# Shaping a minibinder for a bacterial response regulator receiver protein

Our target is a bacterial response regulator receiver protein: MFKITSIIIAEDDADDRLLIEDALNENSIASSNLIFVRDGEELLQILQDNPQNPSIVILDLNMPKKDGRQALKEIKQNNDLKHIPVIVFSTSSSADDIRSSYKNGVNTYFTKPSKYTELVAIIATVKDYWWDKAALV

We start from this 79-residue minibinder: HSLTPEEQAAYERGEDLVIDGLILLNEAQYRNELTEADYRKIISLRSQARALVDGFAEYERFEQLYNQLKAFTEEIRSR

This is the structural model for those sequences.
């Protein structure tokens, strides 16, 4: 029944926000479907204010104030929010970050690629798996 | 869902094994140029890992998925 209607991108780096937006637009996801937040506190506020809104979260682990590691934990511990798919998209390739993210319930973890074409490909697969087929997850 | 201590330990070993495979695959993904088809397979495998964890799967199921993760990692590295 519910179709995903928004993607919430938690990313504090302005250049990365623009690249992610461009990759989403190349995958035919309009900017009007995107919500950008700059830290974990803003992320949790948006989600808590709209818990019924079908959404996907793209989450950078390294953010000011409330970092992405803590935000992920709080999302997945909250019965009203834990159903929301969370994709970590981080510069960190550390085994500890990957392990703790999966232990905390992340849906998938990507280390940010160095090439824009790979970013577009990652976004295409996220779109196909969760945006187009959310009821299957 | 209530697990016995023995069941919990087996589940944790299985989860840790699959996460080890996910870490290997992440390194291969980061260090190599991948196609959209490769990324679709990565997401499918990661979603299977989530399903096994959420379903409290038996260790043998985690081991089977780990072998798939390792095989795909080795395929990517061989290109």
């Amino acid at each position: 029944m519910f179709k995903i209607t928004s993607i919430i991108i938690a990313e504090d780096d302005a250049d990365d926000r623009l690249l992610i937006e461009d990759a989403l637009n190349e995958n035919s996801i309009a900017s009007s479907n995107l919500i950008f937040v700059r830290d974990g506190e803003e992320l949790l506020q948006i989600l808590q204010d709209n818990p019924q809104n079908p959404s996907i979260v793209i989450l950078d682990l390294n953010m000011p104030k409330k970092d992405g590691r803590q935000a992920l934990k709080e999302i997945k511990q909250n019965n009203d929010l834990k159903h929301i798919p969370v994709i970590v998209f981080s510069t960190s390739s550390s085994a500890d970050d990957i392990r703790s993210s999966y232990k905390n319930g992340v849906n998938t973890y990507f280390t940010k690629p160095s090439k824009y074409t790979e970013l577009v490909a990652i976004i295409a697969t996220v779109k196909d798996y969760w945006w187009d087929k959310a009821a299957l997850v | 869902h209530s697990l016995t201590p023995e069941e919990q330990a087996a589940y944790e070993r299985g989860e840790d094994l699959v996460i080890d495979g996910l870490i290997l695959l992440n390194e291969a993904q980061y260090r190599n140029e991948l196609t959209e088809a490769d990324y679709r397979k990565i997401i499918s495998l990661r979603s299977q890992a989530r399903a096994l964890v959420d379903g409290f799967a038996e260790y043998e199921r985690f081991e089977q998925l780990y072998n798939q993760l390792k095989a795909f990692t080795e395929e990517i590295r061989s290109r």

The binder meets the target with two helices and the loop between them. Its first helix lies against the target's Ile98, Arg99, Tyr102 and Lys103, and the loop passes Lys115 and Glu118. Its second helix covers the target's strand around Thr108 and Phe110 and a helical face running from Ala121 to Trp130.

Every structure and every effect on binding here comes from a computer prediction, with nothing measured. Each trial alters the running best, initially the starting design, and is compared with it.

## Trial 1: L22A

We begin with the binder's Leu22, which rests on the target's Tyr102. Cutting it back to alanine leaves predicted affinity about where it is, so we keep leucine. Ala22 still reaches the ring, suggesting that a small side chain is enough here.

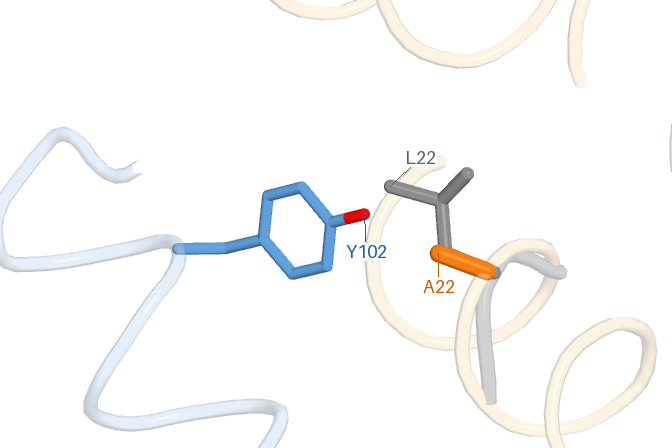
L22A beside the target's Tyr102, with the old side chain gray, the new one orange and target residues blue. In every panel, a dashed line is a polar contact in that particular model; the description keeps to bonds found in a majority of the models.

## Trial 2: E33R

Glu33, in the binder's loop, forms a salt bridge with the target's Lys115. The E33R form is predicted to grip far less tightly, and we drop it. Arginine puts a positive charge beside the lysine, and the binder's hydrogen bonds to the target's Glu118 and Thr108 disappear. Repulsion probably unsettles the loop and its surroundings.

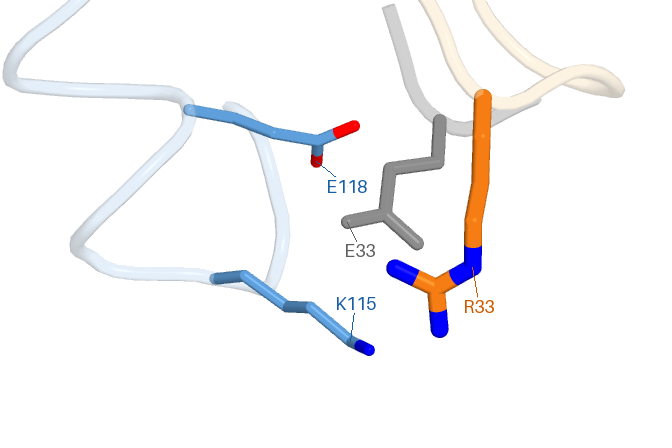
E33R with the target's Lys115 and Glu118.

## Trial 3: E36Q

The binder's Glu36, in the second helix, leans on the target's Ala124. When E36Q is applied, modelled binding stays much the same, and glutamate remains. The glutamine only grazes that target helix, so neither the charge nor the packing seems to matter much.

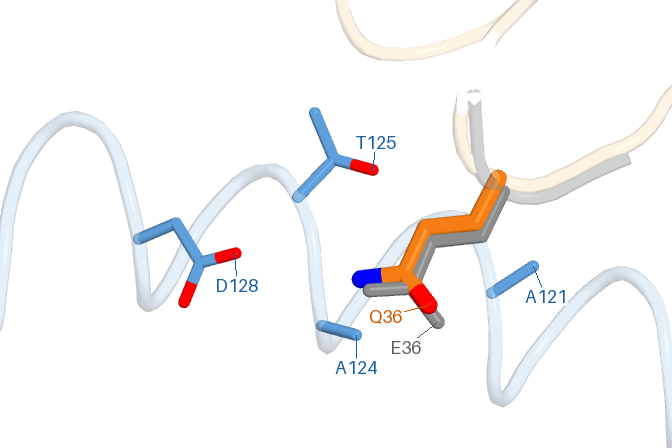
E36Q with the target's Ala121, Ala124, Thr125 and Asp128.

## Trial 4: I23V and L34H

The binder's Ile23 nestles against the target's Ala95, Ile98 and Arg99, while its Leu34 makes a backbone hydrogen bond to the target's Glu118. Carrying I23V and L34H, the binder is expected to bind like the running best, and neither change is kept.

The pose shifts. Val23 misses Arg99, His34 has no lasting partner, and several salt bridges open. New hydrogen bonds may compensate, running from the binder's Asn32 and Arg61 to the target's Glu118 and Tyr102 backbone, respectively.

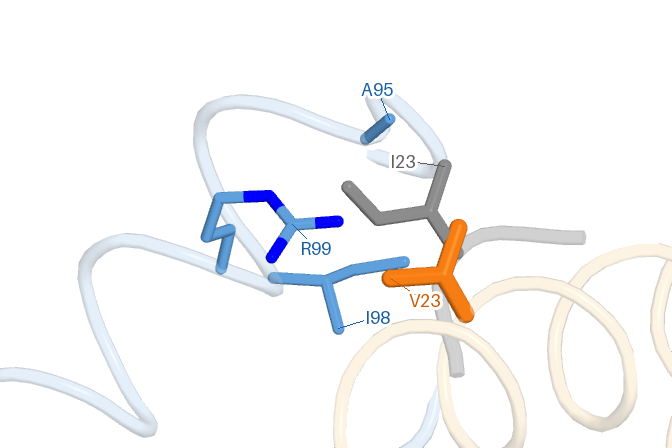
I23V with the target's Ala95, Ile98 and Arg99.

## Trial 5: D16E and Q29N

In the binder's first helix, Asp16 pairs with the target's Arg99 and Lys103, and Gln29 hydrogen-bonds to the backbone of the target's Thr111. With D16E and Q29N, the modelled binder engages less readily, so we set them aside.

Glu16 preserves both salt bridges, but Asn29 loses its hold, and the binder's Arg46 gives up hydrogen bonds to the target's strand. Asparagine may simply be too short, though the pair leaves the cause uncertain.

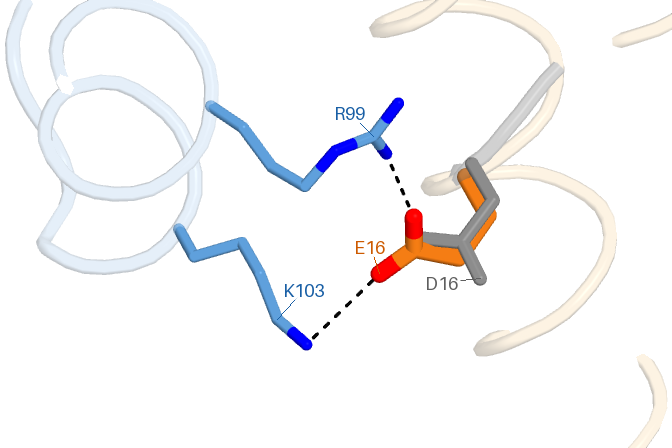
D16E with the target's Arg99 and Lys103.

## Trial 6: I23V

Now we take I23V alone, trimming the binder side chain that touches the target's Ala95, Ile98 and Arg99. Predicted affinity is essentially unchanged, and isoleucine stays. Valine keeps Ala95 and Ile98, apparently the contacts that count, although Arg99 loses both this packing and its salt bridge to the binder's Asp16.

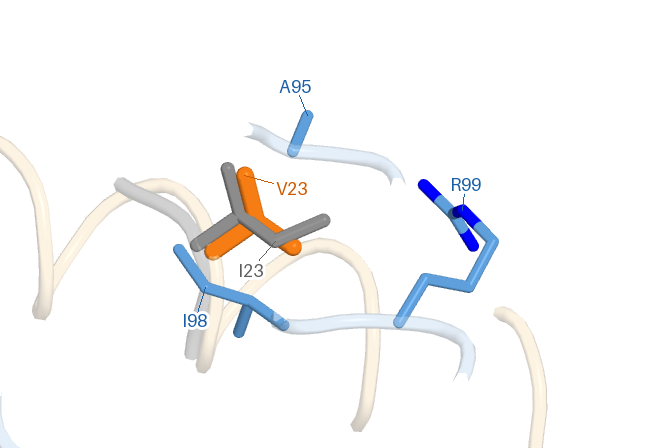
I23V with the target's Ala95, Ile98 and Arg99.

## Trial 7: I43E and S47G

In the second helix, the binder's Ile43 sits among the target's Phe110, Thr125, Val126, Tyr129 and Trp130, and its Ser47 touches and hydrogen-bonds to Tyr129. The form with I43E and S47G has a much weaker computed grip and is discarded.

Glu43 only brushes Trp130, Gly47 holds nothing, and the pose moves, costing the first helix some packing too. A charge is expensive to bury in a greasy patch, and glycine tends to loosen helices, so either change could be responsible.

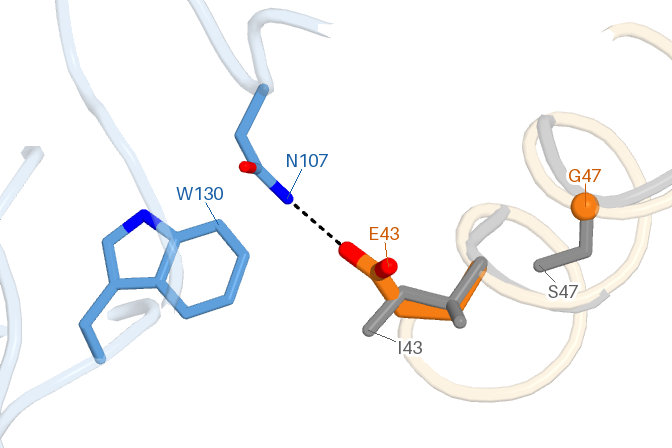
I43E and S47G with the target's Asn107 and Trp130, the old binder overlaid on the new pose.

## Trial 8: I23Y

We return to the binder's Ile23, against the target's Ala95, Ile98 and Arg99, and try tyrosine. When I23Y is applied, predicted binding weakens sharply, so isoleucine stays. Tyr23 retains Ala95 and Ile98 and loses the same Arg99 contacts as valine did. The contacts therefore don't explain the drop; perhaps the ring is too bulky or polar for this spot.

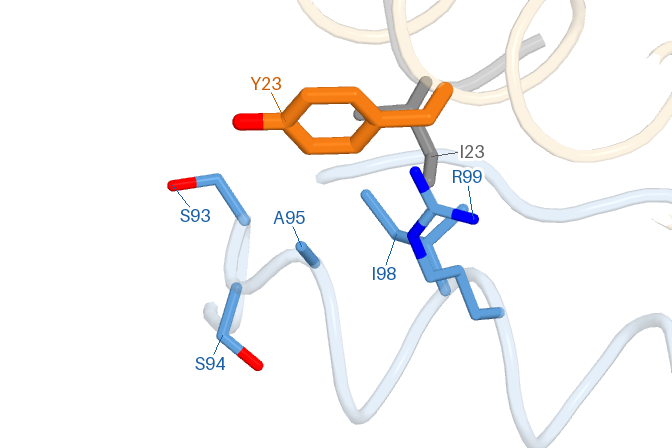
I23Y with the target's Ser93, Ser94, Ala95, Ile98 and Arg99.

## Trial 9: R40Q and I42V

The binder's Arg40 lies on the target's Thr125 and forms a salt bridge with Asp128, while its Ile42 just skims the target's Phe110. Carrying R40Q and I42V, the binder is predicted to bind worse than the running best, and both are dropped.

Gln40 offers Asp128 only a hydrogen bond, and Val42 falls short of the target. Losing the charge pair or the hydrophobic reach could each contribute.

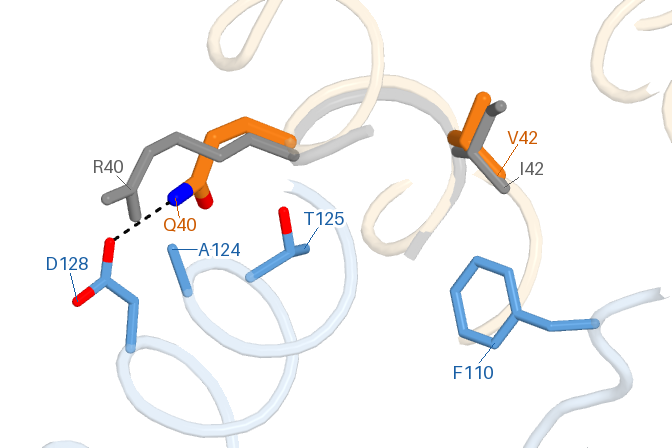
R40Q and I42V with the target's Phe110, Ala124, Thr125 and Asp128.

## Trial 10: D16N and D20P

The binder's Asp16 and Asp20 both pair with the target's Arg99, and Asp16 also with Lys103. With D16N and D20P, the binder is expected to attach less readily, so the aspartates remain. Asn16 hardly meets Lys103, and Pro20 finds no partner. The missing negative charge is a plausible cause, but proline may also strain the helix.

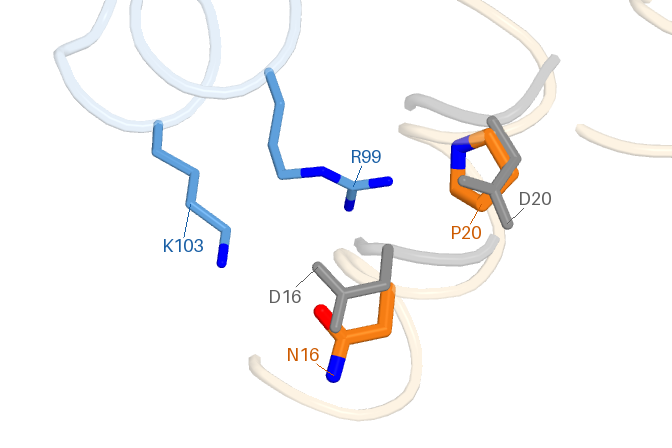
D16N and D20P with the target's Arg99 and Lys103.

## Trial 11: I23F and R46W

Here we alter the binder's Ile23, beside the target's Ala95, Ile98 and Arg99, and its Arg46, which hydrogen-bonds to the target's Tyr102, Thr108 and Tyr109 backbone. Together, I23F and R46W greatly lower predicted affinity, and we keep neither.

No reliable pose emerges, so there are no contacts to interpret. A ring at position 23 recalls the tyrosine result, but tryptophan could also disrupt the polar network at 46.

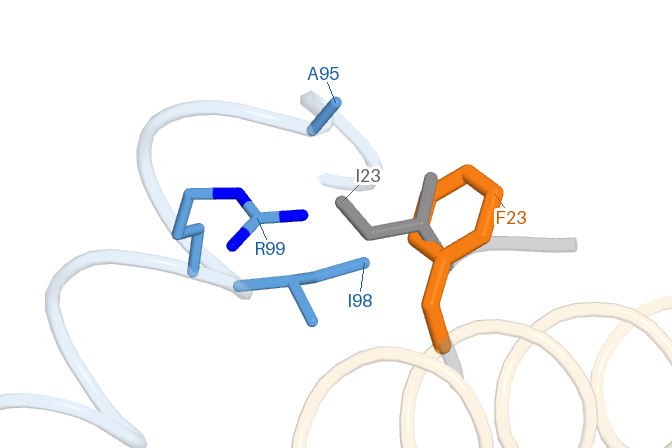
I23F with the target's Ala95, Ile98 and Arg99.

## Trial 12: I19Q and L34N

The binder's Ile19 lies across the target's Arg99, Tyr102 and Lys103, and its Leu34 backbone bonds to the target's Glu118. The form with I19Q and L34N grips far less tightly in the model and is abandoned.

It takes a different pose, with neither new residue in stable contact. Since histidine at 34 was tolerated in trial 4, we might suspect the lost hydrophobic surface at 19, but that change is not tested alone.

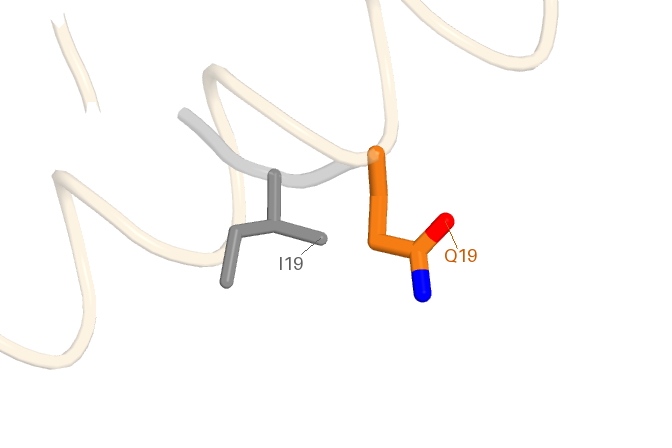
I19Q, with the old binder overlaid on the new pose and no target residue near enough to draw.

## Trial 13: I42L and S47V

The binder's Ile42 only skims the target's Phe110, and its Ser47 touches and hydrogen-bonds to the target's Tyr129. When I42L and S47V are applied, predicted binding strengthens, and this becomes the running best.

Leu42 now settles against Phe110, while Val47 trades the hydrogen bond for nonpolar contact with both Tyr129 and Trp130. Fuller coverage of these aromatic rings is the likely benefit, though we cannot divide the credit.

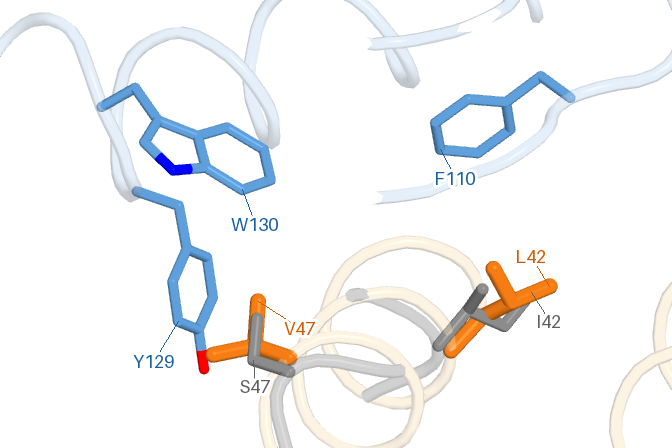
S47V and I42L with the target's Phe110, Tyr129 and Trp130.

## Trial 14: Y39L

The binder's Tyr39 rests on the target's Phe110, Glu118 and Ile122 and hydrogen-bonds to Glu118. Carrying Y39L, the binder is computed to bind about as well as the running best, and tyrosine stays.

Leu39 makes no lasting contact, and the pose shifts, breaking the loop's links to the target's Lys115 and Glu118. The binder's Gln29 now reaches the target's Ile122, and its Arg61 reaches Tyr102 and Gly105, which may offset the losses.

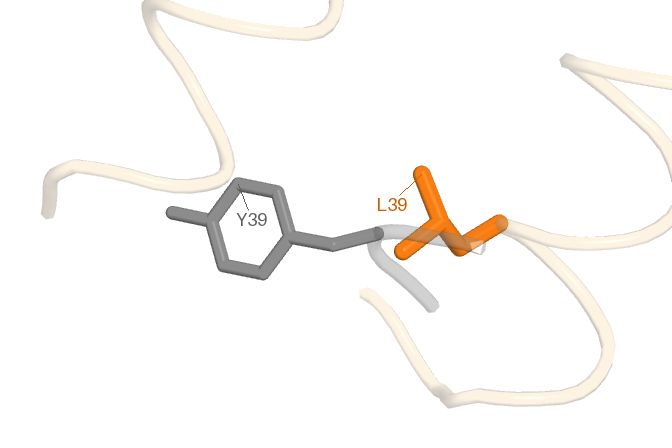
Y39L, with the old binder overlaid on the new pose and no target residue near enough to draw.

## Trial 15: R46Q

In the running best, the binder's Arg46 lies against the target's Thr108 and hydrogen-bonds to it and to the Tyr109 backbone. With R46Q, the binder is predicted to engage more readily, and we carry the change forward.

Gln46 keeps the Thr108 packing and the backbone bond, and it now touches and hydrogen-bonds to the target's Tyr102. The binder's Ile43 also reaches Thr108. A compact, neutral amide probably fits here more comfortably than a long, charged side chain.

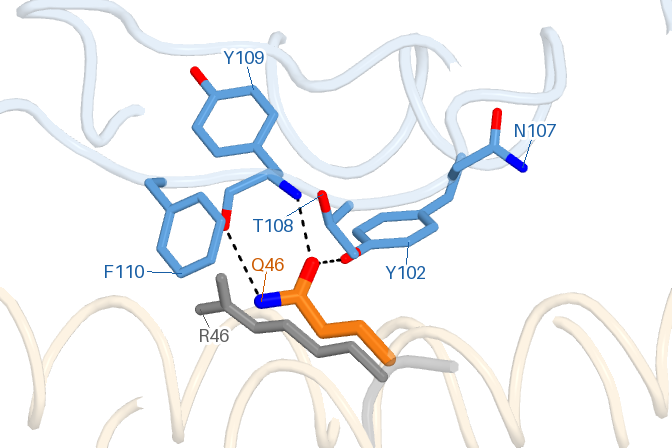
R46Q with the target's Tyr102, Asn107, Thr108, Tyr109 and Phe110.

## Trial 16: V53I and Q64E

The binder's Val53, in the second helix, and Gln64, in the third, make no regular contact with the target. V53I and Q64E together improve predicted affinity, giving a new running best. Neither new residue holds the target either, so the contacts leave this gain unexplained.

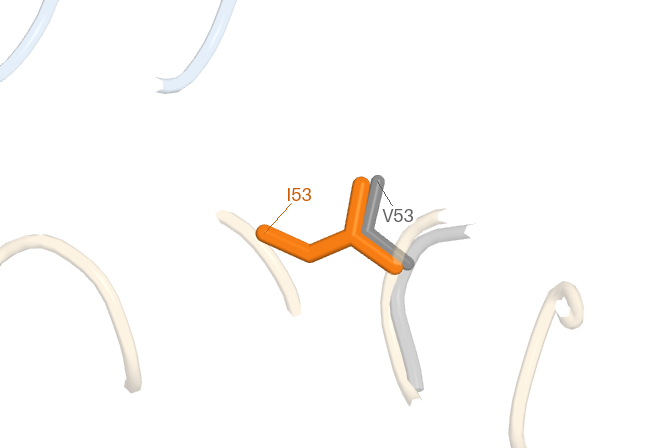
V53I, with no target residue near enough to draw.

## Trial 17: Q29E

The binder's Gln29 hydrogen-bonds to the backbone of the target's Thr111. The Q29E form is expected to grip about as tightly, and glutamine stays. Glu29 preserves that bond, though the binder's Gln46 loses its bond to the target's Tyr102. Recalling asparagine in trial 5, we can infer that length may matter more than charge at 29.

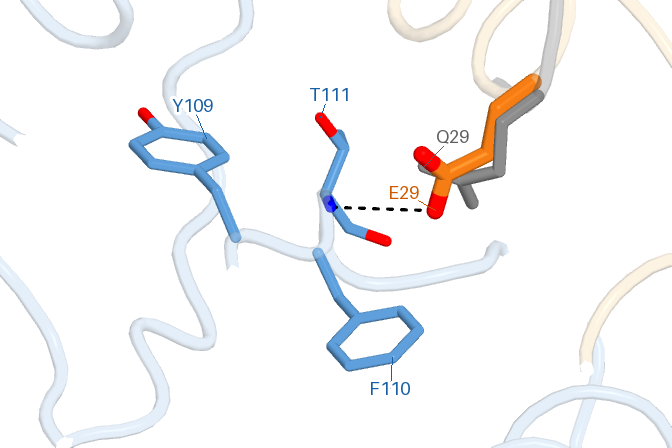
Q29E with the target's Tyr109, Phe110 and Thr111.

## Trial 18: Q46N and R50L

The binder's Gln46 touches the target's Thr108 and hydrogen-bonds to Tyr102 and the Tyr109 backbone. Its Arg50 rests on the target's Gly105 and bonds to the backbone of Tyr102 and Val106. When Q46N and R50L are applied, modelled binding weakens greatly, and both are rejected.

Neither new residue holds on, the pose shifts, and the binder's Glu33 leaves the target's Lys115. Asparagine may lack the reach, and leucine's side chain cannot make hydrogen bonds; either could account for the loss.

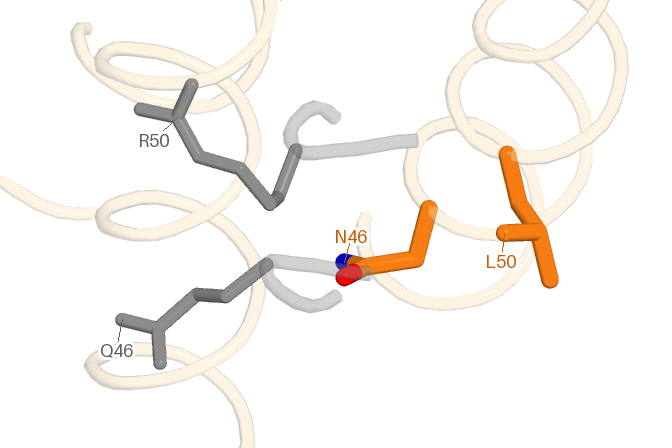
Q46N and R50L, with the old binder overlaid on the new pose and no target residue near enough to draw.

## What this target wants from a binder

The best design overall carries I42L, R46Q, S47V, V53I and Q64E: HSLTPEEQAAYERGEDLVIDGLILLNEAQYRNELTEADYRKLISLQVQARALIDGFAEYERFEELYNQLKAFTEEIRSR

Its interface is modelled with confidence, and it is predicted to bind far better than the starting design.

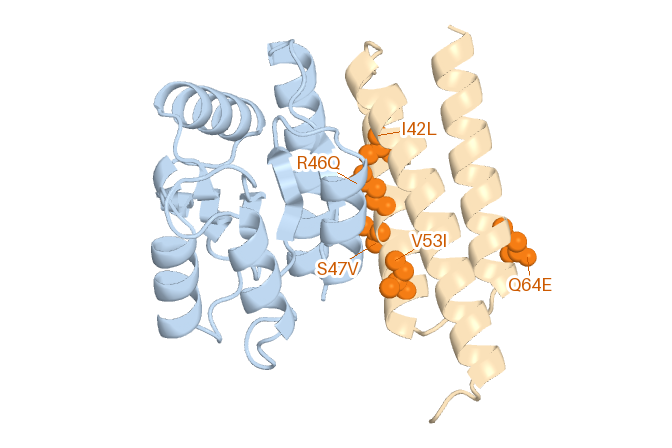
The final complex, with the target pale blue, the binder pale orange and the side chains that differ from the start as orange spheres.

The predictions favor a hydrophobic core, with the binder's Leu42, Ile43 and Val47 covering the target's Phe110, Tyr129 and Trp130. On the first helix they favor aliphatic residues: Ile19 against the target's Tyr102, and isoleucine or valine at 23 against its Ala95 and Ile98.

They also favor polar side chains long enough to reach the target's backbone: glutamine or glutamate at binder position 29, glutamine at 46 and arginine at 50. Around the rim, charges are best kept complementary, with the binder's Asp16 and Asp20 facing Arg99, its Glu33 facing Lys115 and its Arg40 facing Asp128. Several of these preferences rest on paired changes and remain tentative.

Binder positions 22 and 36 tolerate the changes tried, as does 39 with a shift in pose. The clearest things to avoid, by prediction, are a positive charge at 33 and an aromatic ring at 23. Paired changes also warn against charge at 43, glycine or proline within the binding helices, a polar residue at 19, and shortening the side chains that reach the target's backbone.